# Fitting a minibinder to the helices of FliT

A lone tryptophan marks one end of a long, helical site on the flagellar protein FliT from the Bacteroidota/Chlorobiota group. Our binder has 74 residues and lays two helices along this site. All structures here are computed, and every change in binding is a prediction model's judgment of the interface, with nothing measured.

Target sequence: MLQTVLEIGTQLQEALHTGDLDTLANLVARRGELLACLQSMPRPLTPTDQWQHLAANVQEQHHTLMTQLRRMESDLSQRLSNLSRYQQARQRYADPKTPGQQILHHHVHG

Starting binder: SKDFAKILFRPFPELVKALRLIARKKVREIEEKADEGGDGNIDVDEAIKRAFKIFNRFEKPLEKAEEAYKKASQ

Folding the sequences together gives this model.
């Protein structure tokens, strides 16, 4: 079961590289379900070095994934800042909260 | 070993939260590119619909996983 969590973690890293958000969400959901199963299962009282080694690898994967996600978030924030400066040069995106006038007038074509 | 699983995967809600934030920012990027990339008059409504579709597909699997994790943590 921990081996399957590691395999999903590797697939998560690949999906992050390609930016496939649908695959990312599904893989995170599967990883969470496996973790929930692990937490709910009765365990033998056997300490195992192999189990501890696999668990350490999963923990390291989590840290790597969080680092990659933070980098991706930072990159998106910078790209949005650049686009925002372009939008200010053209005119702002119309606010649909203004009743009656803006919705009918600004977005007839758009 | 039950304790090890709980301790090692404790940050799962943070992973979910980070993924949700990334999805929201990706949605906004799609909206702003649609406003800019087609002479700025392209299909903003289509971009918003596409972005909302991504957000909905992202939210459902994460909610299921978070709920299963909460149940197991009781």
């Amino acid at each position: 079961m921990l081996q399957t969590v590691l395999e999903i973690g590797t697939q998560l890293q690949e999906a992050l590289h390609t930016g496939d958000l649908d695959t990312l969400a599904n893989l995170v959901a599967r990883r969470g379900e496996l973790l929930a199963c692990l937490q709910s299962m009765p365990r033998p009282l056997t300490p195992t070095d192999q189990w501890q080694h696999l668990a350490a690898n999963v923990q390291e994967q989590h840290h790597t994934l969080m680092t990659q996600l933070r980098r991706m978030e930072s990159d998106l924030s910078q790209r949005l800042s650049n686009l925002s400066r372009y939008q200010q040069a053209r005119q702002r995106y119309a606010d649909p909260k203004t009743p009656g006038q803006q919705i009918l007038h600004h977005h007839v074509h758009g | 070993s039950k304790d090890f699983a709980k301790i090692l995967f404790r940050p799962f809600p943070e992973l979910v939260k980070a993924l949700r934030l990334i999805a929201r920012k990706k949605v906004r990027e799609i909206e702003e590119k649609a406003d800019e990339g087609g002479d700025g008059n392209i299909d903003v409504d289509e971009a918003i619909k596409r972005a909302f579709k991504i957000f909905n597909r992202f939210e459902k699997p994460l909610e299921k996983a978070e709920e299963a994790y909460k149940k197991a943590s009781q």

Each variant mutates the working design, the best binder so far, and is compared with it.

## 1. S1P+F9H

What happens if the binder's S1, which grazes target W51, becomes proline, while F9, resting on target L35, becomes histidine? The variant is less likely to bind, by the model, and has no reliable placement. Polar histidine may be a poorer partner for leucine, though the proline could also contribute.

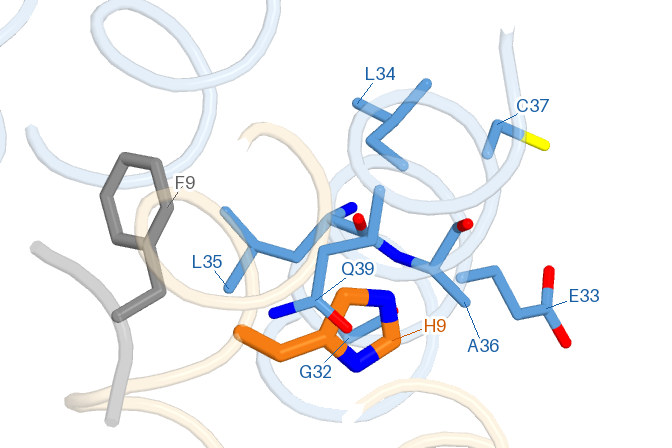
F9H is overlaid on the earlier pose near target L35, A36 and Q39, with the old side chain gray, the new one orange and target residues blue. Only one of the repeated predictions is pictured each time, with dashes for its possible hydrogen bonds; the text counts only contacts that most of the models share.

## 2. F4E+R28H

Can glutamate replace the binder's F4, which lies against target W51 and Q52, while histidine replaces R28 beside target L80? Binding is predicted to diminish, and the model cannot settle on a pose. Glutamate lacks a ring to set against tryptophan, and histidine has less reach than arginine, so either could be responsible.

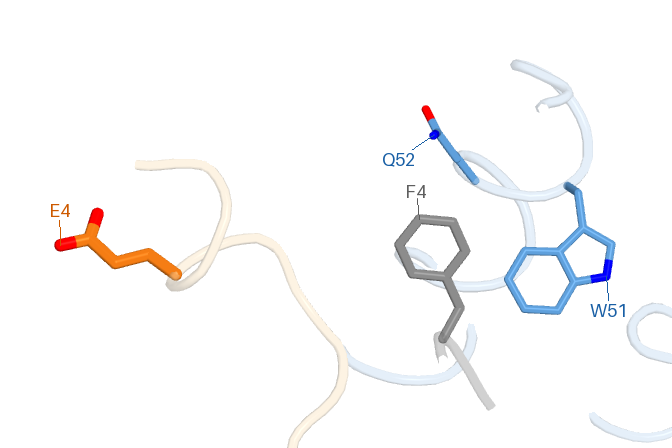
F4E is overlaid on the earlier pose beside target W51 and Q52.

## 3. F9D+V44F

What about aspartate for the binder's F9, next to target L35, together with phenylalanine for V44, which has no steady contact? The modelled interaction gets weaker, leaving the pose uncertain. Both replacements of F9 so far are polar, suggesting that this spot prefers a hydrophobic group, but neither comes alone.

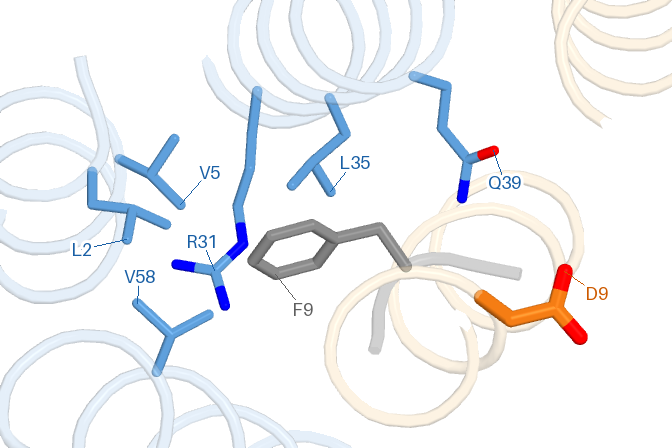
F9D is shown with target residues including R31, L35 and Q39.

## 4. E29R+F58Q

The binder's E29 forms a salt bridge with target R79, and F58 covers target L21 and A25. How do arginine and glutamine fare in their places? They are predicted to destabilize the complex, and no dependable pose emerges. Arginine would face another positive charge, while glutamine would give a greasy patch a polar partner.

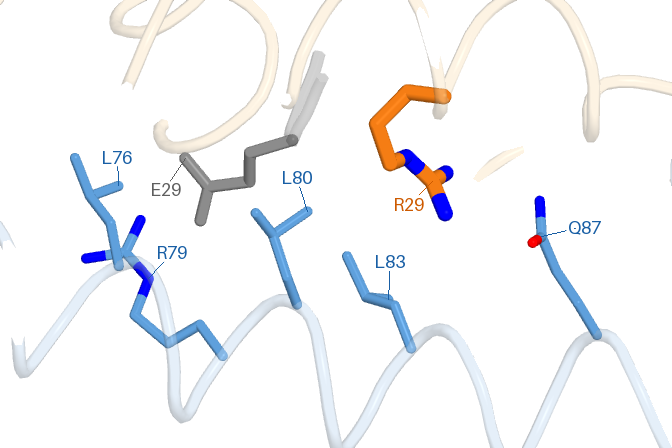
E29R is overlaid on the earlier pose near target L76, R79, L80 and L83.

## 5. E32L

The binder's E32 leans on target L83, so what does leucine do there? This variant is predicted to bind more tightly and becomes the working design. L32 keeps the contact with target L83 and adds Q87. Elsewhere, binder F12 reaches target L35, and binder E14 forms a salt bridge with target R70. The likely lesson is that leucine covers a hydrophobic neighbor without the cost of pulling a charge out of water.

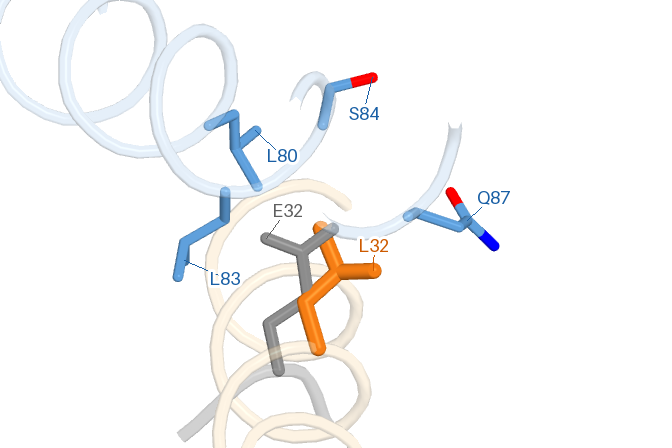
E32L is shown with target L80, L83, S84 and Q87.

## 6. S1D+Y69F

In the working design, S1 only brushes target P47, and Y69 just reaches target Q39. Do aspartate and phenylalanine make a difference? Predicted binding is about the same, and neither mutation is kept. D1 has no steady partner, F69 meets target L35, and binder E14 loses its bridge to target R70. These small changes may offset one another.

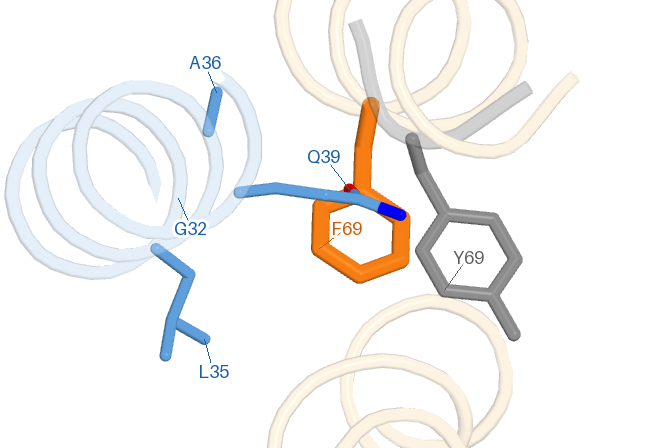
Y69F is shown near target G32, L35, A36 and Q39, with the old binder overlaid on the new pose.

## 7. I22S+P61M

The binder's I22 nestles among target L69, M72, E73 and L76, while P61 skims target A29. What follows from serine and methionine? The variant is far less likely to bind, by the model, which finds no convincing pose. Small, polar serine would leave a largely hydrophobic hollow unfilled. That is a plausible cause, although removing the proline might also reshape the second helix.

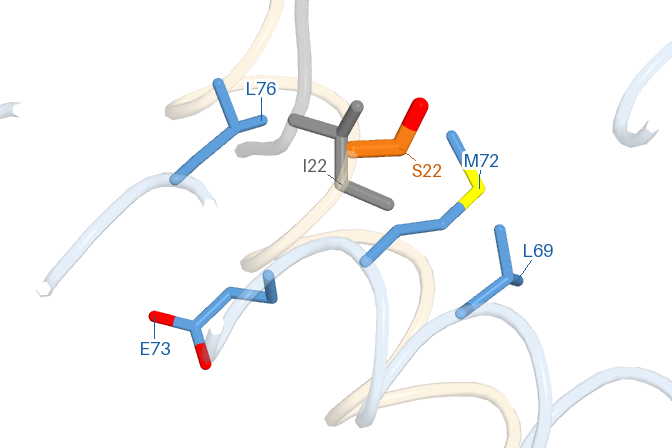
I22S is overlaid on the earlier pose among target L69, M72, E73 and L76.

## 8. I54V

Does trimming one carbon from the binder's I54, which touches target L21, matter? The modelled interaction hardly changes, and I54 stays. Valine still reaches target L21, which may explain the tolerance. Elsewhere, binder L19 gains target L24, while binder F9 and E14 lose target L38 and R70, respectively.

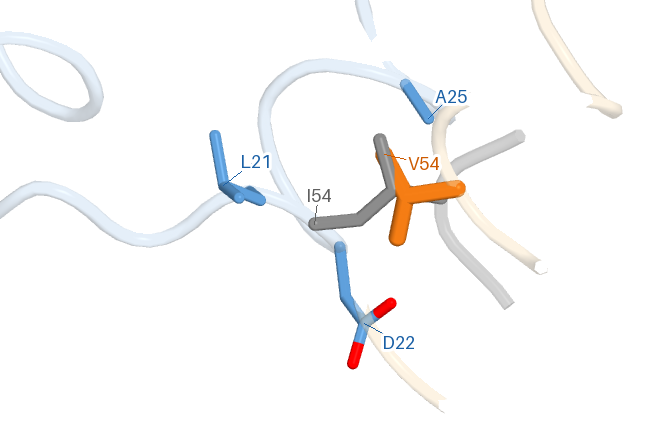
I54V is shown with target L21, D22 and A25.

## 9. E36D

The binder's E36 lies against target Y86. What if the acid is shortened to aspartate? The variant is about as likely to bind, by the model, and is set aside. D36 trades that contact for a salt bridge with target R90, and binder K64 pairs with target E33. Exposed charges are already well served by water, which may be why the new bridges bring no clear gain.

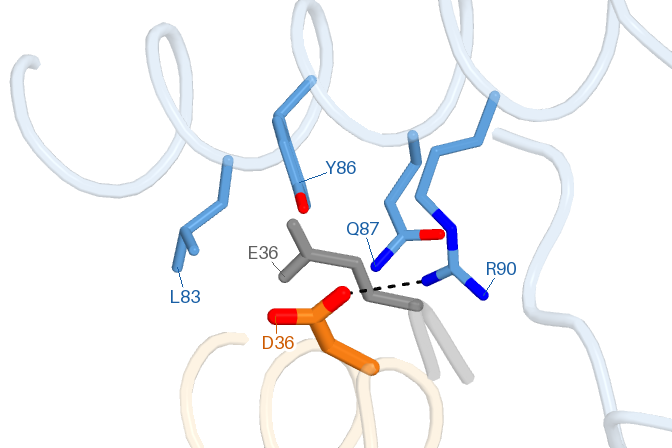
E36D is shown with target L83, Y86, Q87 and R90.

## 10. P11D+E36I

Suppose the binder's P11, touching target H62, becomes aspartate, and E36, beside target Y86, becomes isoleucine. What then? The pair is predicted to boost binding greatly, and both mutations enter the working design.

D11 forms a salt bridge with target R31, hydrogen-bonds to H62 and touches L35. I36 spreads across target L83, Y86 and Q87, with a backbone hydrogen bond to R90. Binder L8 and F9 lose some contacts along the way. The acid seems to satisfy a polar spot and the isoleucine a hydrophobic one, and losing proline may regularize the helix, but we cannot divide the credit.

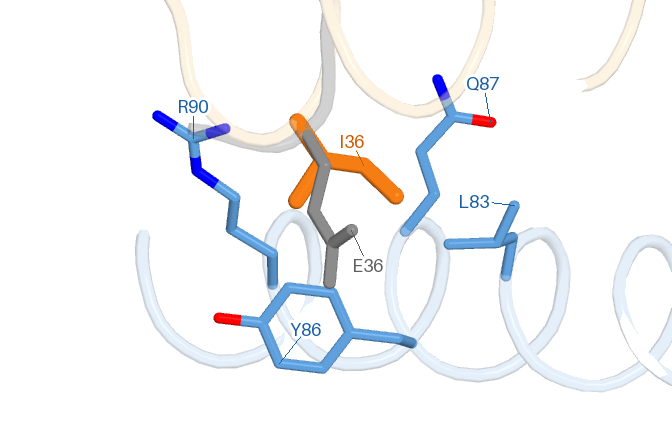
E36I is shown with target L83, Y86, Q87 and R90.

## 11. S1E+D11T

What if the binder's S1, now without a steady partner, becomes glutamate, and D11, paired with target R31 and H62, becomes threonine? The modelled interaction gets weaker, so the working design stands. E1 also finds no partner. T11 still touches target H62 but lacks the hydrogen bond and salt bridge, and new contacts from binder D3 and L8 do not compensate. Since position 1 stays out of the interface, the missing acid at 11 is the likelier cause.

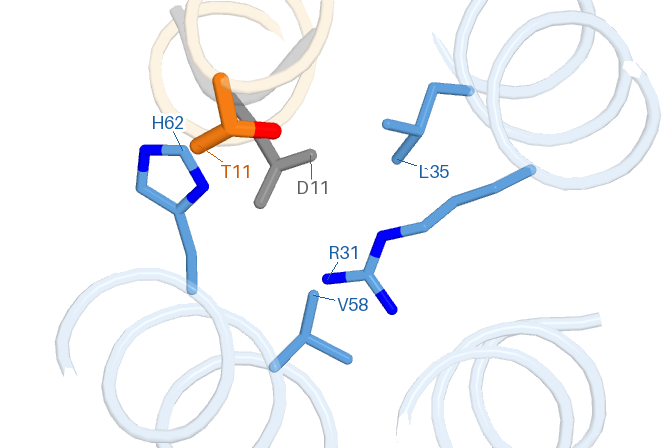
D11T is shown with target R31, L35, V58 and H62.

## 12. F4E

The binder's F4 now sits against target W51 and A55. How does glutamate do there as the only mutation? It is predicted to diminish binding and is dropped. E4 still meets target W51 but loses A55, and binder K26 ends up near the like-charged target R79. This isolates one mutation from variant 2 and suggests that the tryptophan prefers a broad, nonpolar neighbor.

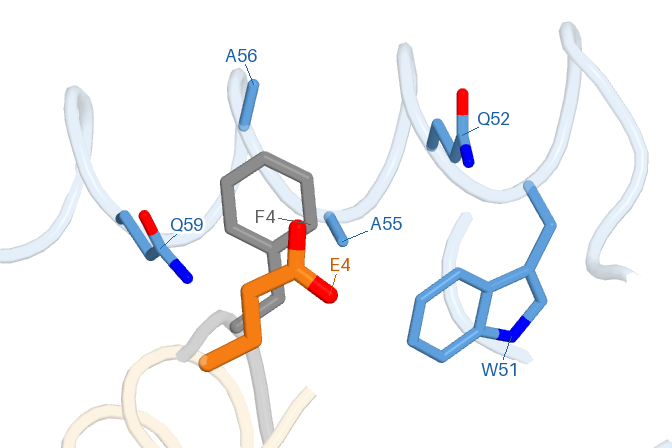
F4E is shown with target residues including W51, Q52 and A55.

## 13. E29Y+A72L

What comes of larger side chains, tyrosine for the binder's E29, which bridges to target R79, and leucine for A72, which touches target A36? The variant is predicted to bind more weakly and is not adopted. Y29 gives up the bridge but contacts target R79, L80 and L83. L72 only grazes target Q39, and binder I22 slips off target L76. Added bulk at either position may disturb the fit, though the contacts do not settle it.

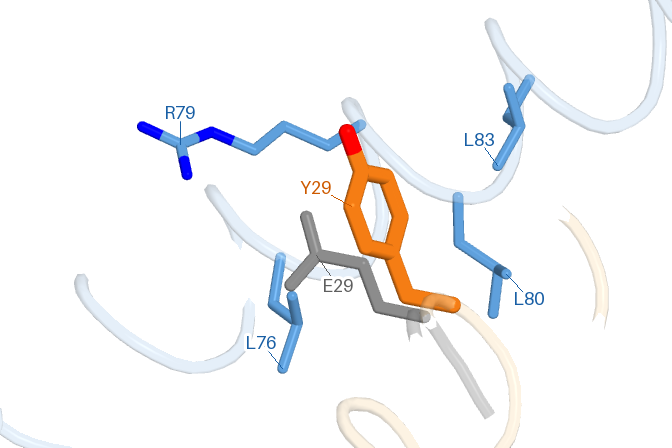
E29Y is shown with target L76, R79, L80 and L83.

## 14. L21P+Y69E

The binder's L21 rests against target E73, and Y69 against target A36. Can proline and glutamate take over? They are predicted to destabilize the complex severely. P21 still touches target E73, but E69 has no steady contact, and binder D11 loses its salt bridge and hydrogen bond. A mid-helix proline lacks a backbone hydrogen-bond donor and may distort the helix carrying D11. Losing the tyrosine ring could add to the damage.

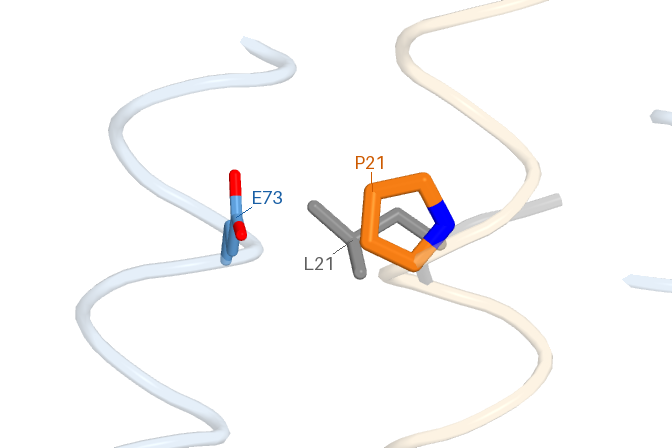
L21P is shown beside target E73.

## 15. L15K+A65Q

What if lysine replaces the binder's L15, which touches target V28, and glutamine replaces A65, which faces target A29? The modelled interaction gets much weaker, with no trustworthy pose. Lysine would bring a charge into hydrophobic surroundings near target R31, and glutamine may crowd a close approach between helices. Either could account for the result.

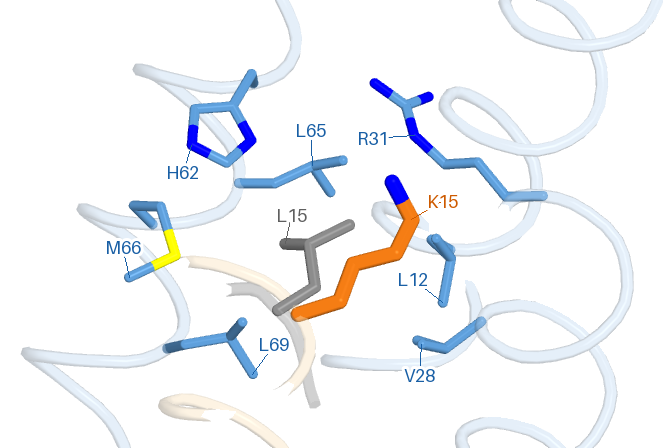
L15K is overlaid on the earlier pose among target residues including V28, R31, M66 and L69.

## 16. I54V

The binder's I54 still touches target L21. What does valine do now that the working design carries D11 and I36? It is predicted to diminish binding, so isoleucine remains. V54 keeps its contact, yet distant binder D11 loses its bonds to target R31 and H62, and binder K26 approaches target R79. A subtle shift in pose is possible, but the local contact does not explain it. Compare variant 8: the same mutation can fare differently in a different background.

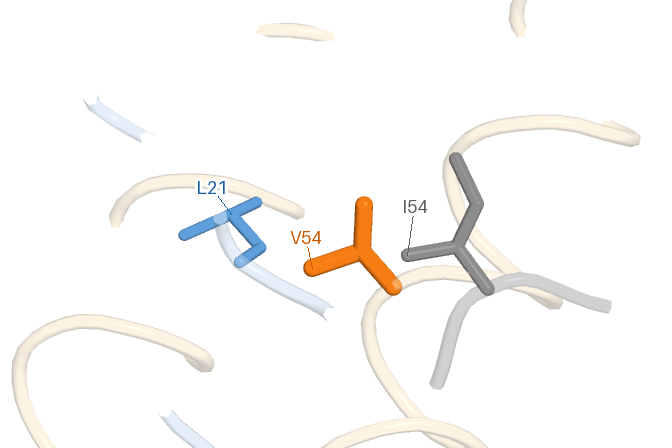
I54V is shown beside target L21.

## 17. L15I+E29L

What happens with isoleucine for the binder's L15, against target V28, and leucine for E29, which pairs with target R79? The variant is more likely to bind, by the model, and becomes the working design. I15 contacts target L69 instead, while L29 lies across target R79, L80 and L83. Binder F4 also gains target L2 and V58, and binder I7 gains target H62.

Covering leucines may repay the lost salt bridge. Yet tyrosine reaches the same three residues in variant 13, where predicted binding falls, so side-chain shape or the accompanying mutations probably matter too.

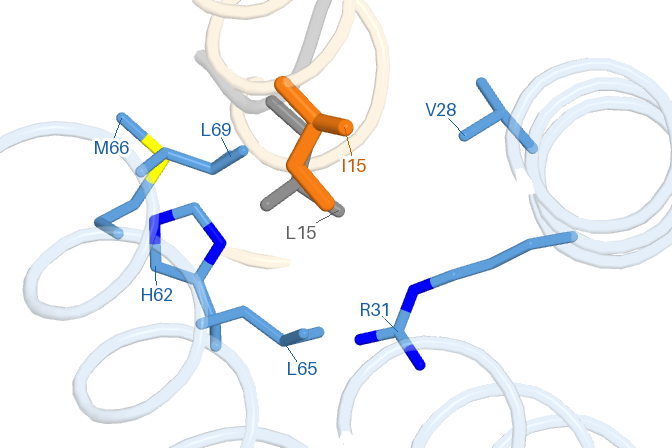
L15I is shown with target residues including V28, M66 and L69.

## What this target wants from a binder

The best design overall carries P11D+L15I+E29L+E32L+E36I. It is predicted to bind far more tightly than the start, with a confidently modelled interface.

Final binder: SKDFAKILFRDFPEIVKALRLIARKKVRLIELKADIGGDGNIDVDEAIKRAFKIFNRFEKPLEKAEEAYKKASQ

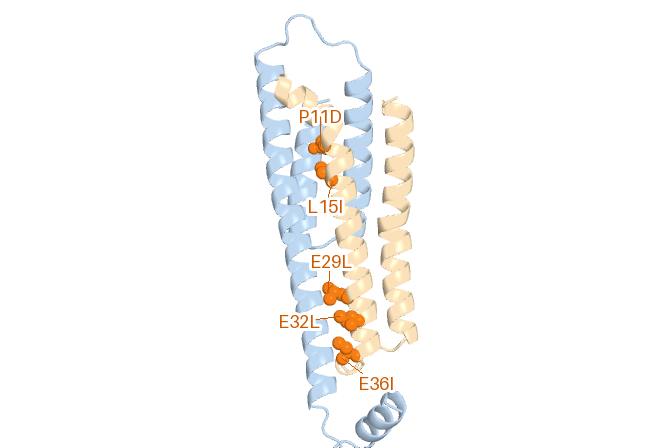
The final complex shows the target in pale blue, the binder in pale orange and the mutated side chains as orange spheres.

The predictions favor a long hydrophobic stripe on the binder's first helix. It starts with aromatic F4 against target W51, continues through I15 and I22 around target L69 and L76, and ends with aliphatic side chains at 29, 32 and 36 around target L83. Within that stripe, they favor an acid at binder position 11, facing target R31 and H62. Of these preferences, only F4 and L32 are backed by single mutations.

On the second helix, the favored design keeps I54 and F58 against target L21 and small A65 opposite target A29. Binder K25 and R57 form salt bridges with target E73 and D22, though neither is tested.

The predictions argue against polar or charged replacements at binder positions 4, 9, 15, 22 and 58, proline in the middle of the first helix, and a positive charge facing target R79, with the caution that most of this evidence comes from paired mutations. Extra exposed salt bridges do little for predicted binding here, whereas every improved variant replaces a glutamate near target L83 with leucine or isoleucine.